Q: The target is the YhcG N-terminal domain-containing protein from Neisseriaceae.

Target sequence: MGKEMAMMPADYVQWLADIKNRVLTARQRAALAVNAELVSLYWHIGRDILQRQAAQGWGSKVIDRLGRDLREAFPEMKGFSTRNLKYMRAFAEAWTDFEIVQQVAAQLPWFHLCTLIDKMKDTQQTENKR

Starting antibody Fv, numbered sequentially along each chain: VH: QVQLQESGPGLVKPSETLSLTCTVSGFISTDSSFHWVRQAPGKGLEWLGVINYMGFTQYNTPFTSRLTISVDTSKNQFSLKLSSVTAADTAVYYCARSESTAYLHWGQGTLVTVSS VL: EIVLTQSPDFQSVTPKEKVTITCRASQSALEYLHWYQQKPDQSPKLLIKHISELHSGIPSRFSGSGSGTDFTLTINSLEAEDAATYYCQQTFIIPRTFGQGTKLEIK

Modelled complex:
Amino acid sequence: MGKEMAMMPADYVQWLADIKNRVLTARQRAALAVNAELVSLYWHIGRDILQRQAAQGWGSKVIDRLGRDLREAFPEMKGFSTRNLKYMRAFAEAWTDFEIVQQVAAQLPWFHLCTLIDKMKDTQQTENKR
Amino acid sequence: QVQLQESGPGLVKPSETLSLTCTVSGFISTDSSFHWVRQAPGKGLEWLGVINYMGFTQYNTPFTSRLTISVDTSKNQFSLKLSSVTAADTAVYYCARSESTAYLHWGQGTLVTVSS
Amino acid sequence: EIVLTQSPDFQSVTPKEKVTITCRASQSALEYLHWYQQKPDQSPKLLIKHISELHSGIPSRFSGSGSGTDFTLTINSLEAEDAATYYCQQTFIIPRTFGQGTKLEIK
């Protein structure tokens, strides 16, 4: 039956395309929400590091100690390397208003923020040499 | 010394677009964020969205398809457009400036009535 | 979304009495909890930011406390001009949300 064959393949293909799009959209939204939570956490860690280093004279070794302690407390979590904690500090130094941070976190993954931070440091170093 | 003033039509017909402007007197810093908040008659406060000086926006979920917030830094203005309005959009509309997420400065508010 | 529930919705109070308004968050808002006062036919006015920081120009009879999910606004000696509606607001999570409001009236 030509009508049955044509309608069923076309209806199914369109329906499957709609389902695939809804699945992809939902997964992307979930991934963005997880990223926003991580970026928010990382900013608060960075802010706390900055405040303690400025107010209490804590040295550079505090970041190494914090990284070890966080990895011991949360062994299943990634992201608490000394390098990444220094990025968290630099992030909080570059953006001091949490409201701006939330706007950025909604749109950029953490690795992109790290790239932006590196570029901001390069620009600042160039201006200082001038 | 920062002052905010809402302006725009007080009456809008259903299905049309509500358009408001907030004019800021005084200095706009690059770390300022500007919000639209509304209050239906006899009701509480409802956050609509935010824009920063760089033009980044976030919107409350029910409004993402209808709401546009924009900024014109040369005029110290930011604006709201809400499309396809209904009677449920009747409210006093406030603009506000935040600092460290607290809303330190509010406009006086403007009532927008959606009616045939 | 963080839902903020204020208590009470309404309270009639005698001048000079202590007034306590609570705000309960459906999940932690960290320190991103602010209090606003709104008098009839006026825009909201910031009272307290970040739980307990009194905003410039606000009388010292206002104070805020709490942490996590439970927050309190206190007016130690109510004055007649304090008759207004009070709102808590969280700004930790998008969307920003307000409590439903607490209306204070003078007896």

A: All structures and binding effects described here are computed predictions, not laboratory measurements.

Q: With antibody residues marked heavy or light, how does heavy S33D + heavy V50T + light F92S compare with the start, our initial reference?

A: It is predicted to bind more weakly. In the reference, heavy S33 rests against target E99 and heavy V50 against target Q103, while light F92 lies on target H44 and F98. The candidate cannot be placed reliably. An acid beside target E99 or the lost aromatic ring could be responsible, but the effects cannot be separated.

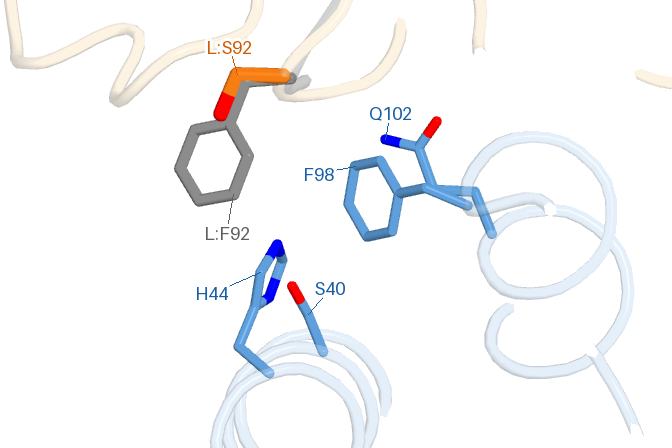
Light F92S is overlaid on the reference pose, with the old side chain gray, the new one orange and target S40, H44, F98 and Q102 blue. Throughout, dashed lines are the polar contacts of just the one model drawn; the text follows the consensus of the predictions, so the two can differ.

Q: What about heavy S98E, in CDR-H3?

A: The calculation disfavors it. Heavy S98 hydrogen-bonds to target E99, and no dependable pose emerges with glutamate. Replacing a small hydrogen-bond donor with a longer, negative side chain probably sets two acids against each other.

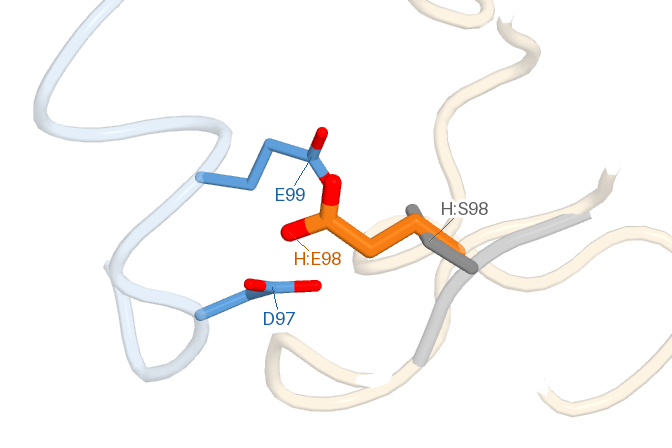
Heavy S98E is superimposed on the reference pose beside target D97 and E99.

Q: How does heavy H35R + heavy F56N + light I93N fare?

A: It is predicted to destabilize the complex. In the reference, heavy H35 hydrogen-bonds to target E99, heavy F56 grazes target Q103, V104 and Q107, and light I93 brushes target Q102. The new contacts are uncertain. Arginine may fit poorly in the histidine's space, or the lost ring may matter, but no single mutation can be blamed.

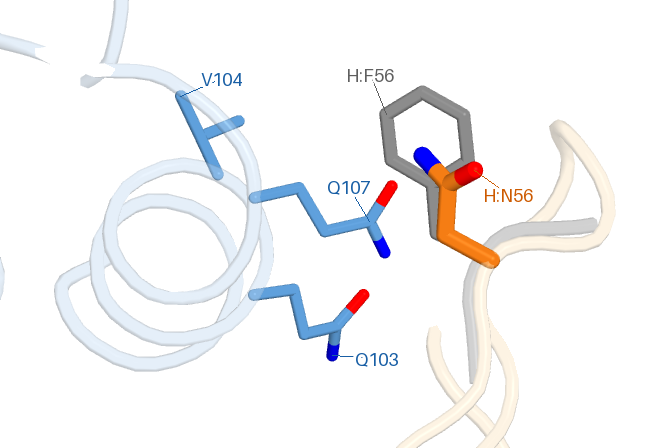
Heavy F56N is overlaid on the reference pose near target Q103, V104 and Q107.

Q: And heavy S98D, with a shorter acid than glutamate?

A: It is computed to be unfavorable, so the start remains the reference. The pose is again uncertain. Aspartate cannot replace serine as a hydrogen-bond donor to target E99 and probably repels it, so shortening the acid does not seem to solve the problem.

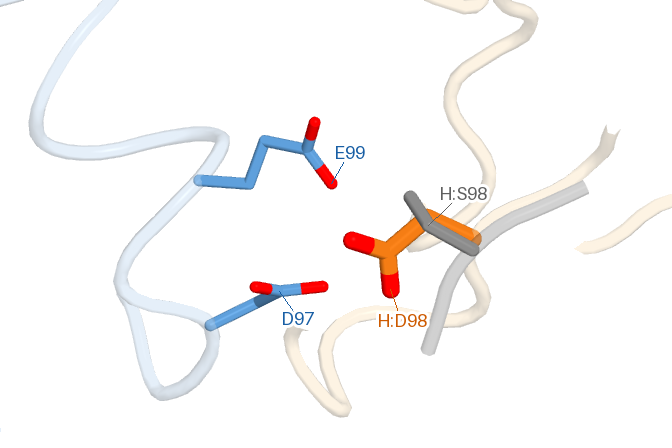
Heavy S98D is superimposed on the reference pose beside target D97 and E99.

Q: What does light L30Y do in CDR-L1?

A: Predicted binding is about the same, so leucine stays. It lies against target H44, whereas tyrosine finds no lasting contact, and heavy Q58 loses its contacts with target Q102 and Q103. These interactions appear dispensable.

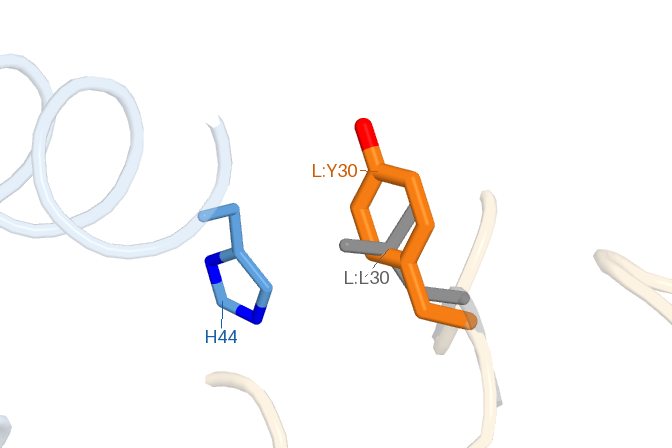
Light L30Y is shown with target H44.

Q: And heavy S100Y, in CDR-H3?

A: It is computed to be neutral and is not kept. Serine only skims target D97, while tyrosine settles against the loop residues T96 and D97 of the target and bonds to D97 through its backbone. However, heavy S33 loses contact with target E99, and heavy H35 trades its hydrogen bond there for simple packing. Gains and losses may cancel.

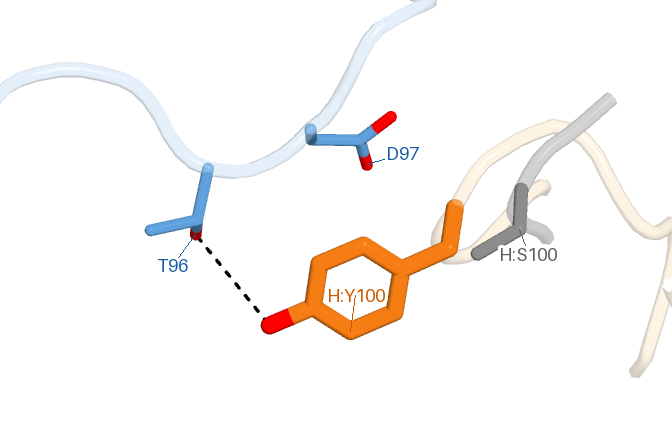
Heavy S100Y is shown with target T96 and D97.

Q: What about heavy S100N?

A: This is predicted to stabilize the complex and becomes the reference. Asparagine also makes the backbone hydrogen bond to target D97. Since tyrosine does the same without benefit, the advantage probably lies in gaining that bond while leaving the contacts around target E99 intact.

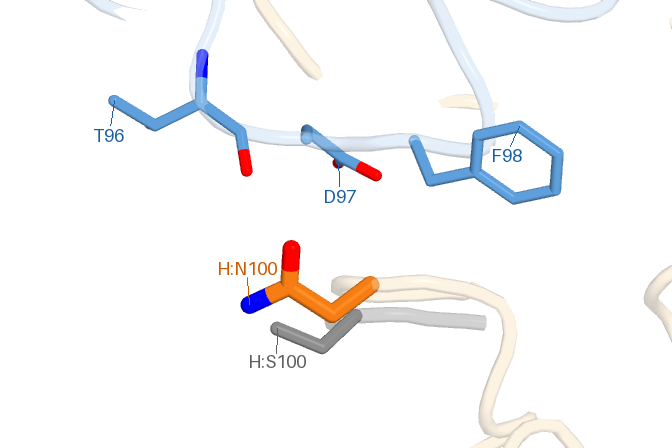
Heavy S100N is shown with target T96, D97 and F98.

Q: How does heavy D31Y + heavy S98Y + heavy E99R compare?

A: It is strongly disfavored by the calculation, with no trustworthy pose. In the reference, heavy D31 and heavy E99 make only glancing contacts around target D97, while heavy S98 bonds to target E99. Tyrosine may be too bulky for the serine's place, though the other mutations could contribute.

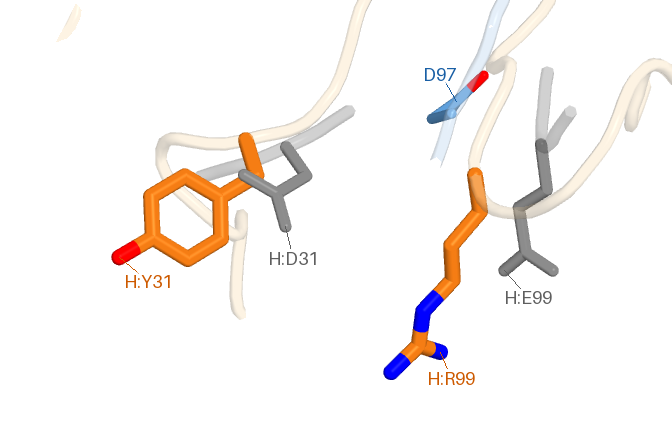
Heavy D31Y and heavy E99R are overlaid on the reference pose near target D97.

Q: What does light I93N do alone?

A: The prediction hardly moves, and isoleucine stays. Either residue just brushes target Q102, although light T91 loses its backbone hydrogen bond to that glutamine. This suggests that the heavy mutations account for the penalty in the earlier candidate containing light I93N.

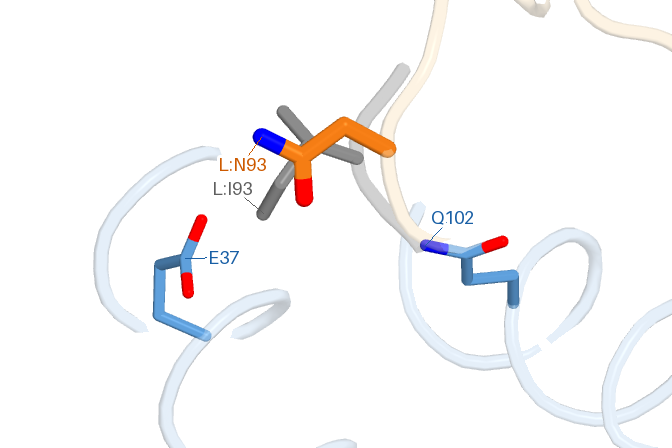
Light I93N is shown with target E37 and Q102.

Q: And heavy T30K + heavy S33F + heavy M54D?

A: This candidate is predicted to bind more tightly, and all three mutations enter the reference. In CDR-H1, heavy F33 gives up a hydrogen bond that serine makes to target Q103 but spreads across target E99, I100 and Q103. Neither heavy T30 nor K30 has a persistent contact, and heavy D54 grazes target Q103 where methionine grazes target I100.

Elsewhere, heavy F56 gains packing against target A106 and heavy N100 bonds to the backbone of target F98, while heavy N52 and Q58 stop packing against target Q103. A broad ring covering the helix is a plausible explanation, but no candidate isolates it.

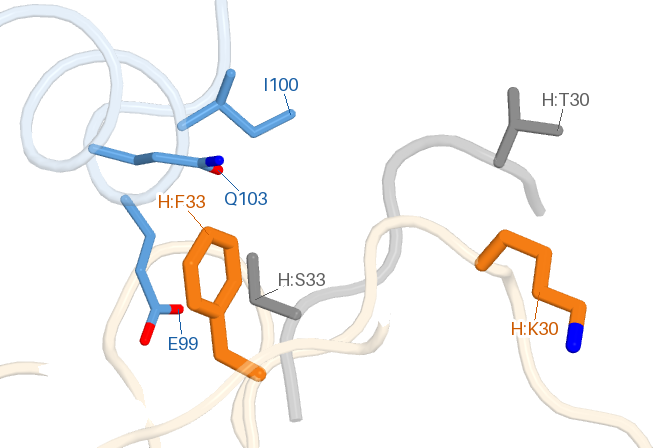
Heavy S33F and heavy T30K are shown with target E99, I100 and Q103.

Q: What happens with light R96Y, in CDR-L3?

A: The predicted effect is strongly negative. Arginine forms a salt bridge with target E99 and a hydrogen bond to target Q102. Tyrosine still bonds to that glutamine and also leans against it, but it has no positive charge to offer target E99. The missing salt bridge is the likely cause.

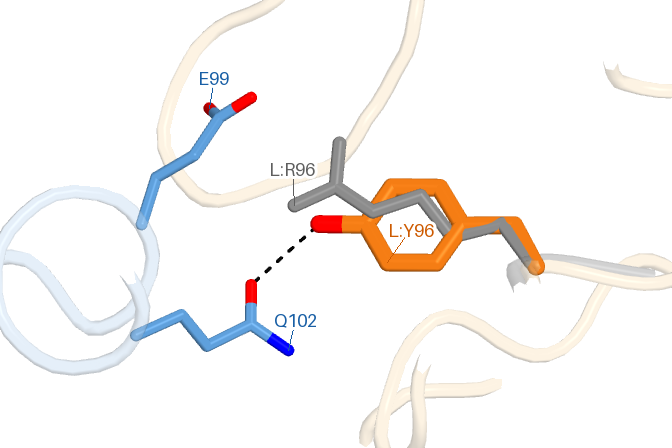
Light R96Y is shown near target E99 and Q102, with the reference antibody overlaid on the new pose.

Q: And heavy F56S, in CDR-H2?

A: It is predicted to destabilize the complex, so phenylalanine stays. The ring covers target Q103, A106 and Q107. With serine, the antibody sits differently and this position only skims target F98, suggesting that the ring helps hold the binding orientation.

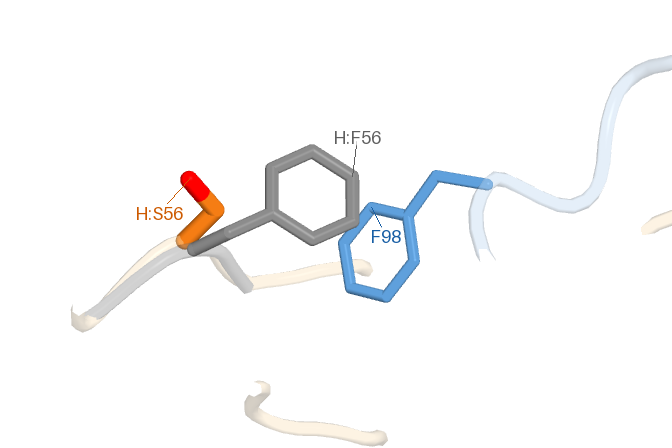
Heavy F56S is shown near target F98, with the reference antibody overlaid on the new pose.

Q: How about light I93E?

A: The calculation favors it, and it joins the reference. Isoleucine's faint contact with target Q102 gives way to a glutamate near target E37. Like charges should repel, so the contacts do not explain this result.

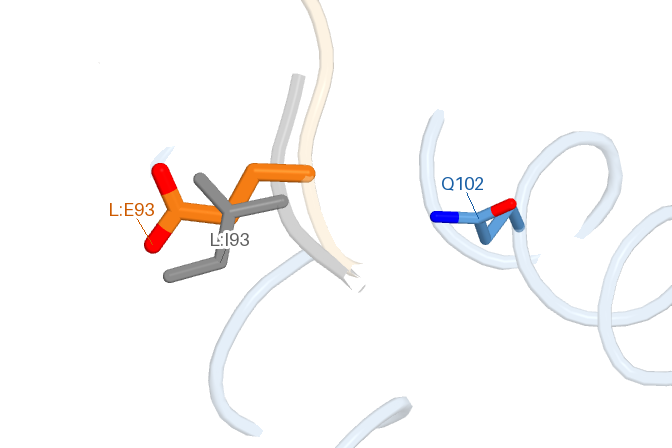
Light I93E is shown with target Q102.

Q: What about its neighbor, light I94Y?

A: It is computed to be favorable and is kept. Isoleucine has no consistent target contact, whereas tyrosine reaches target Q102 and lies against it. Heavy D54 also gains a hydrogen bond to target Q103, and light E93 is no longer close to target E37. Both the added packing and these adjustments may help.

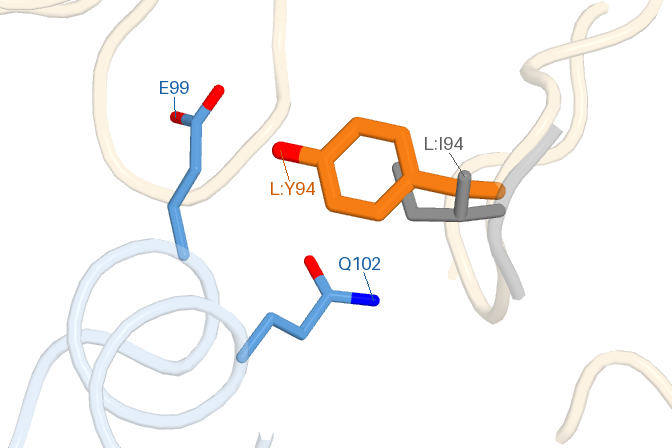
Light I94Y is shown with target E99 and Q102.

Q: Which design comes out best overall?

A: The one carrying heavy T30K + S33F + M54D + S100N and light I93E + I94Y. It is predicted to bind far more tightly than the start, with a confidently modelled interface.

Final sequence: VH: QVQLQESGPGLVKPSETLSLTCTVSGFISKDSFFHWVRQAPGKGLEWLGVINYDGFTQYNTPFTSRLTISVDTSKNQFSLKLSSVTAADTAVYYCARSENTAYLHWGQGTLVTVSS VL: EIVLTQSPDFQSVTPKEKVTITCRASQSALEYLHWYQQKPDQSPKLLIKHISELHSGIPSRFSGSGSGTDFTLTINSLEAEDAATYYCQQTFEYPRTFGQGTKLEIK

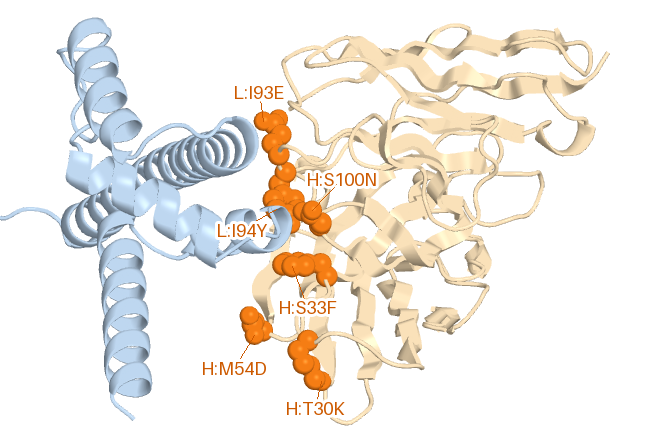
The whole final complex is shown with the target pale blue, the antibody pale orange and side chains that differ from the start as orange spheres.

Q: What does this target want from a binder?

A: The predictions favor surrounding target E99 with hydrogen-bond donors and positive charge: histidine at heavy 35, a small serine at heavy 98 and arginine at light 96. Along the same helix, they favor aromatic rings, with heavy F33 over target E99, I100 and Q103, heavy F56 over target Q103 and A106, light F92 on target F98 and light Y94 on target Q102.

Polar contacts complete the modelled site. Heavy N100 bonds to target D97 and F98, heavy N52 and D54 to target Q103, and light Y32 to target H44 and R47, while light E31 pairs with that arginine. Of these, only heavy N100 is examined alone.

The predictions argue against acids at heavy 98, removing the charge at light 96 and replacing the ring at heavy 56 with a small polar group. Extra bulk is not enough by itself: tyrosine at light 30 or heavy 100 costs existing contacts and brings no predicted gain.